Scientist: An arginine on a helix of our target, Ribonuclease P protein component 4, meets both acidic and aromatic side chains of a 76-residue minibinder.

The target is: MLSKKEIAKKRIEKLFELAEEELRKGNLERTKRYIYLARKIGMKCQYTLPRELKRKFCKKCNMLLIPGISCEVRLNKKTKTINIKCFNCNYIKRYPYGKQDRGEFNKTRRKIEK

The starting binder is: MKELVEEAKKILENFDKDEEEAYEKLFKIFTQAEKMKDKELFKELYEIVKEAYKKNKSKELKHIKIELEYFLPLFQ

Co-folded model of the target and the binder:
């Protein structure tokens, strides 16, 4: 018997798969609805979306983020950040580009948390 | 709100003529049932979509069925 969180995880993964299919077809409203539904399932079932999935959508408008299709990725060498601009709502999410390295981020987090 | 159910059935009877148009009309009906907070209406809509999918294994009907199936437990 699958737990509530295991069911939520499987449904969320399926919804992200469907969202990508629809985005590649140009069906933006369906894409956003599937991402919206995945987020609602996570909240209802008390399942926190893993970081990998949180990075795949715009938190402002629910658009699935695929570089070159729904978002633009640029390196800003002056600020040493990776800037991801959502084409649907123009929100820009910024990451320090040393933080893209999971090893570097994990090392920093462990030292700071003490 | 039998009116929405009969409208949905009519749309589903002609689903293959224009799947995109049919989806858009059905989506409006599902959204209205959600706004009305009418869980029984939503369940009935899910059942007729499920029955339509048994008769027509279209990819679009499968996606609609999944959307309703996944949303139903979120009803309050």
């Amino acid at each position: 018997m699958l737990s509530k969180k295991e069911i939520a995880k499987k449904r969320i993964e399926k919804l992200f798969e469907l969202a990508e299919e629809e985005l590649r077809k140009g069906n933006l409203e369906r894409t956003k609805r599937y991402i919206y539904l995945a987020r609602k399932i996570g909240m209802k079932c008390q399942y926190t979306l893993p970081r990998e999935l949180k990075r795949k959508f715009c938190k402002k408008c629910n658009m699935l983020l695929i570089p070159g299709i729904s978002c633009e990725v640029r390196l800003n060498k002056k600020t040493k950040t990776i800037n991801i601009k959502c084409f649907n709502c123009n929100y820009i999410k910024r990451y320090p580009y040393g933080k893209q390295d999971r090893g570097e981020f994990n090392k920093t987090r462990r030292k700071i948390e003490k | 709100m039998k009116e929405l159910v009969e409208e949905a059935k009519k749309i589903l009877e002609n689903f293959d003529k224009d799947e995109e148009e049919a989806y858009e009309k059905l989506f409006k009906i599902f959204t209205q049932a959600e706004k009305m907070k009418d869980k029984e209406l939503f369940k009935e809509l899910y059942e007729i979509v499920k029955e339509a999918y048994k008769k027509n294994k279209s990819k679009e009907l499968k996606h609609i069925k999944i959307e309703l199936e996944y949303f139903l437990p979120l009803f309050q």

Colleague: That is target R30, on a largely helical, positively charged surface facing binder helices 2 and 4. Every structure and binding effect here is computed, not measured. Each round mutates the parent, meaning the best design so far.

Scientist: Take E69D in helix 4, where the glutamate only grazes target R11. Would the variant be a stronger or a weaker candidate for predicted binding?

Colleague: Weaker, the prediction suggests, with no reliable bound arrangement. Aspartate keeps the charge but is shorter, so it may fall out of reach of that arginine.

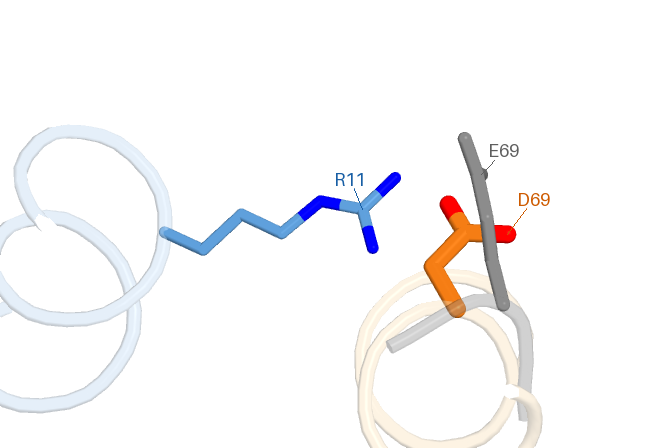
E69D laid onto the parent's pose near target R11, with the old side chain gray, the new one orange and target residues blue. In every panel, a dashed line is a polar contact in that particular model; the text counts only contacts that most of the models share.

Scientist: Binder Y70 rests against target R11, K14 and L15. Would Y70F be expected to bind less well than the parent?

Colleague: Yes, weaker binding is predicted, and the binder's placement becomes uncertain. Phenylalanine lacks only the hydroxyl, which may suit those basic neighbours, though no specific hydrogen bond accounts for the loss.

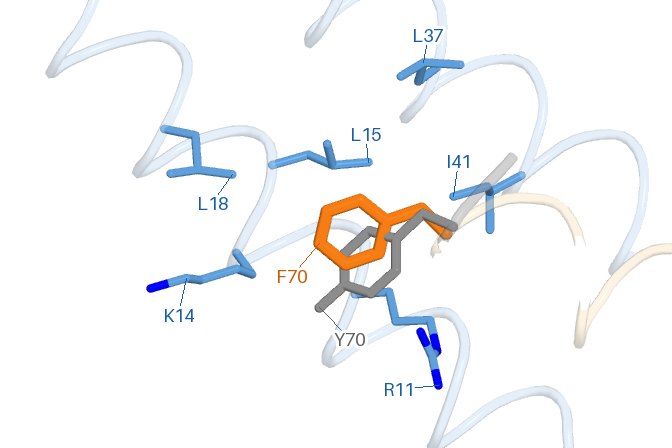
Y70F among target R11, K14, L15, L18, L37 and I41.

Scientist: On helix 2, binder F27 lies against target R33. Does F27D improve complementarity?

Colleague: No, predicted binding worsens, and no dependable pose emerges. An acid beside arginine sounds attractive, but it probably cannot replace the ring's broad packing surface.

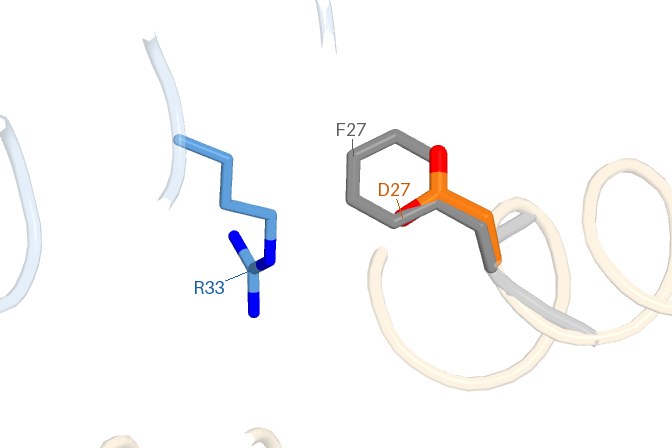
F27D laid onto the parent's pose beside target R33.

Scientist: Binder F30, on the same helix, has no consistent target contact. Would F30D hurt the binder's modelled grip?

Colleague: No, binding is expected to hold about steady. D30 forms a salt bridge with target R33, and binder F71 gains contact with that arginine. Exposed charge pairs compete with water, which may explain the lack of benefit. The starting design remains the parent.

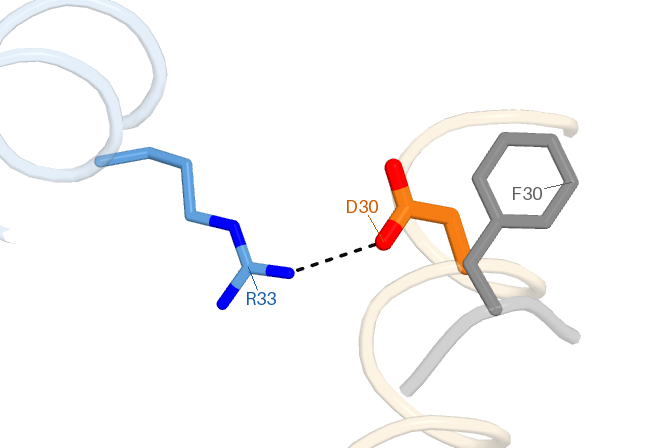
F30D beside target R33.

Scientist: Binder Y23, also in helix 2, leans on target R30. Is Y23H expected to make the binder stickier?

Colleague: Yes, it is predicted to be far stickier. H23 still lies against target R30 and also hydrogen-bonds to it. Elsewhere, the backbone of binder P73 gains a hydrogen bond to target K44, while binder E67 loses its salt bridge to target R33. The smaller ring may let the whole binder seat better. Y23H is carried forward.

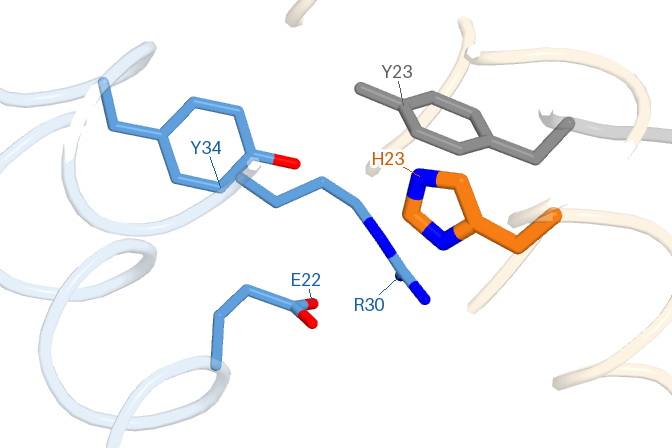
Y23H with target E22, R30 and Y34.

Scientist: Further along helix 2, binder T31 makes no lasting contact with the target. Is T31I an improvement or a regression?

Colleague: A predicted improvement. I31 nestles against target R33. Arginine has a hydrocarbon stem beneath its charged tip, and isoleucine plausibly covers that better than the smaller, polar threonine. The parent now carries Y23H and T31I.

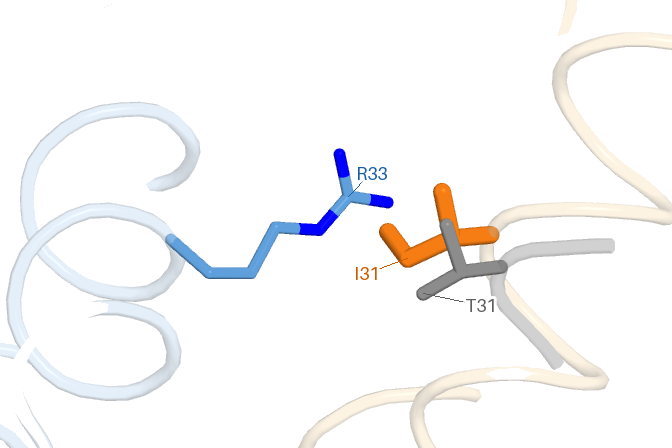
T31I next to target R33.

Scientist: In this parent, F71 on helix 4 touches target R33 and L37. Would F71H be a stronger or a weaker candidate?

Colleague: Neither; it seems about equivalent in the prediction. H71 keeps contact with the leucine and hydrogen-bonds to the arginine, perhaps trading some nonpolar packing for a polar interaction of similar worth. The parent keeps F71.

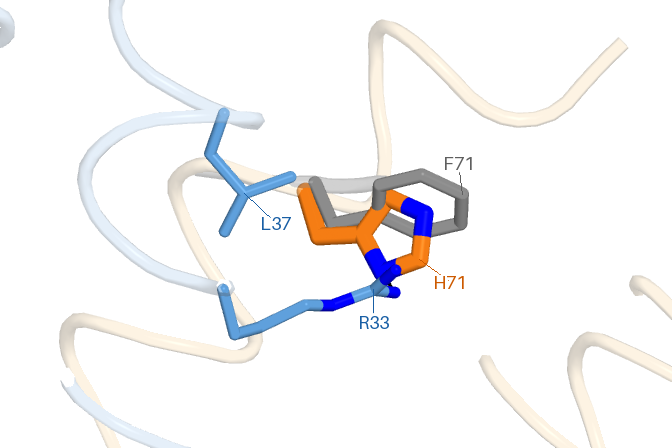
F71H with target R33 and L37.

Scientist: Binder Y70 still sits against target R11, K14 and L15. Is Y70R predicted to bind less well?

Colleague: Yes, far weaker binding is expected, without a trustworthy pose. The mutation removes the ring and brings positive charge toward an arginine and a lysine, so repulsion probably compounds the lost packing.

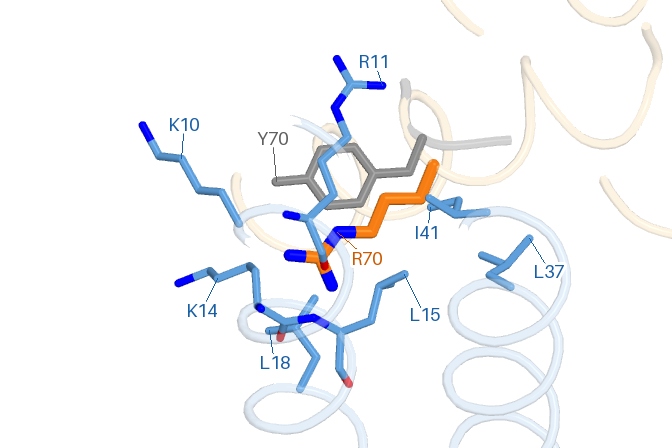
Y70R laid onto the parent's pose, with target residues including K10, R11, K14 and L15.

Scientist: Binder H23 rests on target R30 in the current parent. Does H23Q improve complementarity?

Colleague: No, modelled binding worsens sharply, and the binder has no well-defined position. Glutamine can form hydrogen bonds, but its flexible chain may be a poor substitute for a compact, flat ring.

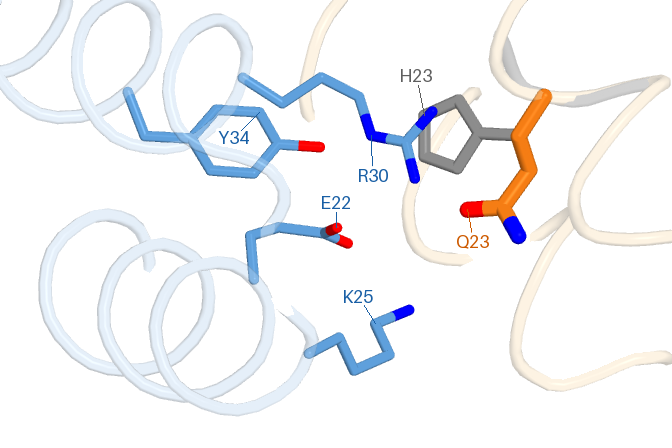
H23Q laid onto the parent's pose near target E22, K25, R30 and Y34.

Scientist: H23N puts a shorter amide in place of that histidine against target R30. Would it hurt the modelled grip?

Colleague: Yes, it is predicted to weaken binding greatly. N23 does hydrogen-bond to target R30, but the pose shifts. Binder E20 loses its salt bridge to target R30 and its hydrogen bond to target N27, while also leaving the like-charged target E22. A hydrogen bond at position 23 is apparently not enough; histidine's size and shape seem to matter.

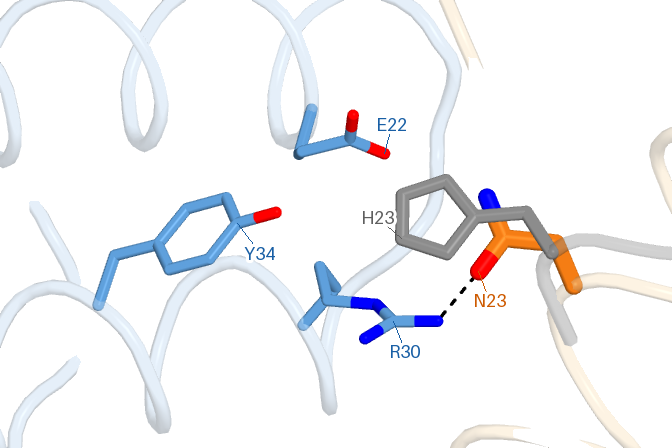
H23N with target E22, R30 and Y34.

Scientist: Binder E20 itself, in helix 2, pairs with target K25 and R30, hydrogen-bonds to target N27 and lies near target E22. Is E20M expected to make the binder stickier?

Colleague: No, much less sticky by prediction, with no convincing bound arrangement. Methionine removes a possible repulsion, but the salt bridges and hydrogen bond it gives up are probably worth far more.

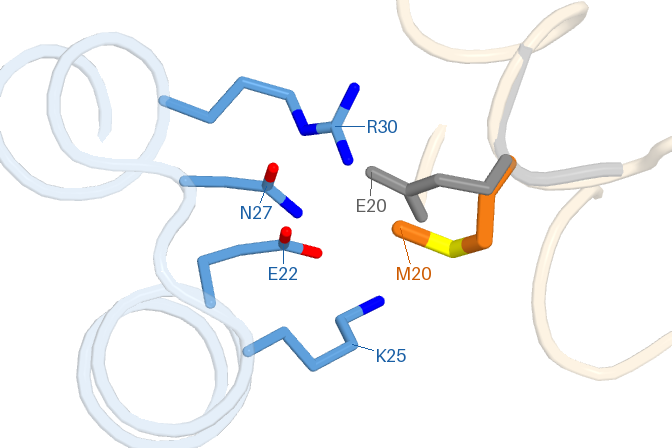
E20M laid onto the parent's pose among target E22, K25, N27 and R30.

Scientist: On helix 4, binder E67 lies against target Y34 and hydrogen-bonds to it. Is E67W an improvement or a regression?

Colleague: A large predicted regression, leaving the pose unresolved. Tryptophan cannot accept a hydrogen bond as glutamate does, and its bulk may crowd the site.

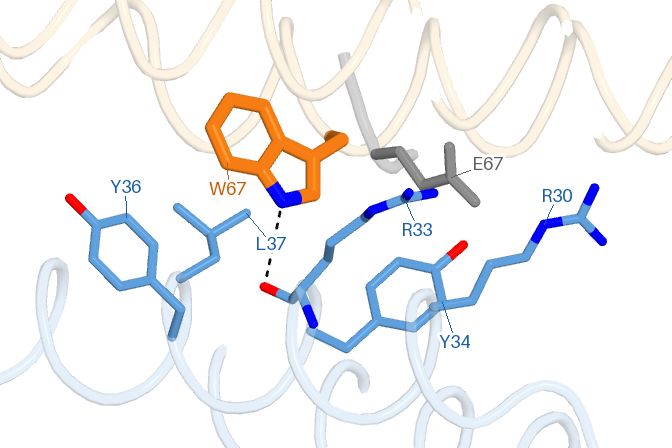
E67W with target R30, R33, Y34, Y36 and L37.

Scientist: A helical turn earlier, binder H63 touches target L18. Would H63I be a stronger or a weaker candidate?

Colleague: Far weaker, according to the prediction. The binder takes a different pose, with I63 against target I7, A8, R11, I41 and C45. Those contacts belong to another arrangement and do not add to the old one. A branched, nonpolar side chain may fit the original site less well than histidine.

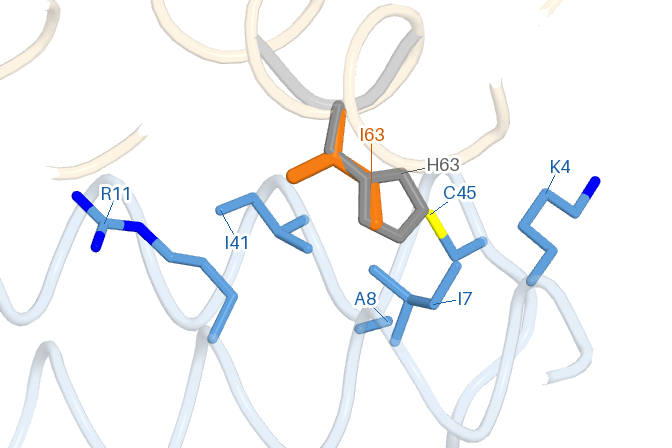
H63I with the parent laid onto the new pose, near target I7, A8, R11, I41 and C45.

Scientist: E67L replaces the binder glutamate that touches and hydrogen-bonds to target Y34 with something of similar size. Would poorer binding be expected?

Colleague: Yes, much poorer binding is predicted, and no clear pose appears. Since leucine and tryptophan both fare badly, losing the hydrogen bond and negative charge is a likelier explanation than bulk alone.

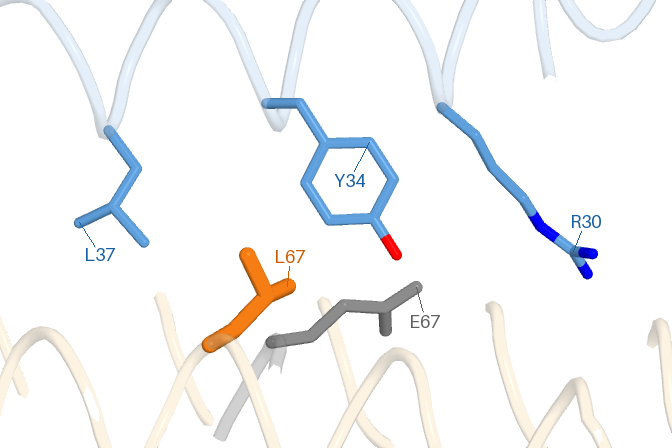
E67L with target R30, Y34 and L37.

Scientist: In the current parent, E69 forms a salt bridge with target R11. Does E69W improve complementarity?

Colleague: No, computed binding is far worse, and the binder cannot be placed with confidence. Together with the E69D round, this suggests that the position needs both negative charge and glutamate's reach.

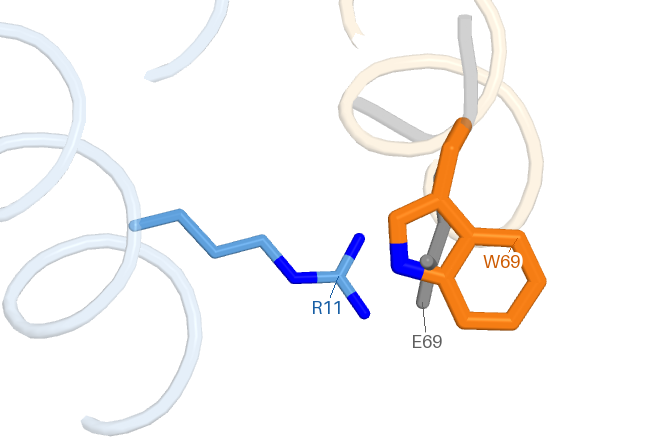
E69W beside target R11.

Scientist: With H23 and I31 present, binder F27 lies across target E29, R30 and R33. Would F27D hurt the predicted grip in this setting?

Colleague: Yes, it is expected to weaken binding. D27 forms a salt bridge with target R30, and binder E67 regains one with target R33. However, the bridges from binder E24 to target R30 and binder E69 to target R11 disappear, as does the contact of binder I31 with target R33. The new charge pairs apparently cannot repay those losses and the missing ring, so F27 stays.

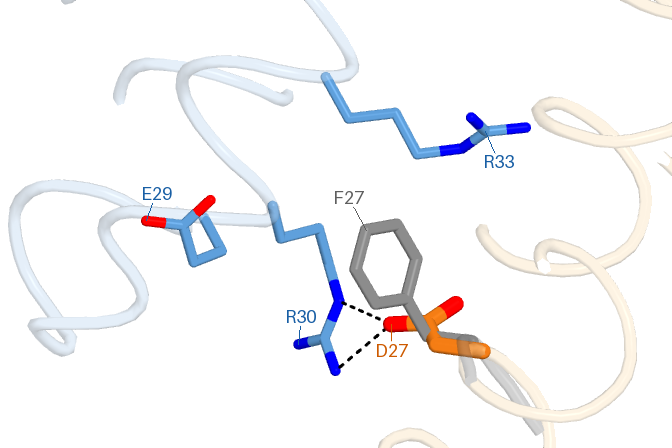
F27D with target E29, R30 and R33.

Scientist: Which design comes out best overall?

Colleague: The one carrying Y23H and T31I. It is predicted to bind far better than the start, with a confidently modelled interface.

Its sequence is: MKELVEEAKKILENFDKDEEEAHEKLFKIFIQAEKMKDKELFKELYEIVKEAYKKNKSKELKHIKIELEYFLPLFQ

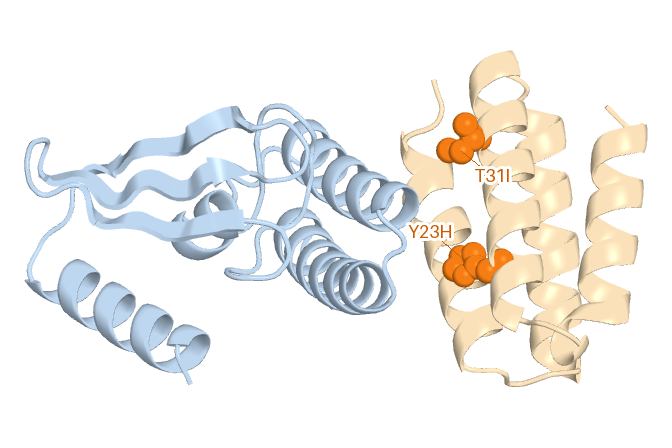
The whole final complex, with the target pale blue, the binder pale orange and the side chains from Y23H and T31I as orange spheres.

Scientist: So what does this target want from a binder?

Colleague: The predictions favor close packing against its basic side chains, supported by well-placed glutamates. On binder helix 2, that means histidine at 23 against target R30, phenylalanine at 27 across target E29, R30 and R33, and isoleucine at 31 against target R33. Glutamate at 20 ties in target K25, N27 and R30.

On binder helix 4, they favor histidine at 63 beside target L18, glutamate at 67 for target Y34, glutamate at 69 for target R11, and tyrosine at 70, hydroxyl included, against target R11, K14 and L15. Position 71 accepts phenylalanine or histidine. Binder L74 covers target K40, I41 and K44, though no round tests it.

The predictions argue against making the glutamates at 20, 67 and 69 hydrophobic, shortening the one at 69, or placing an amide at 23, aspartate at 27, isoleucine at 63 or arginine at 70. Even on this positive surface, they favor keeping a well-fitted ring over trading it for a salt bridge.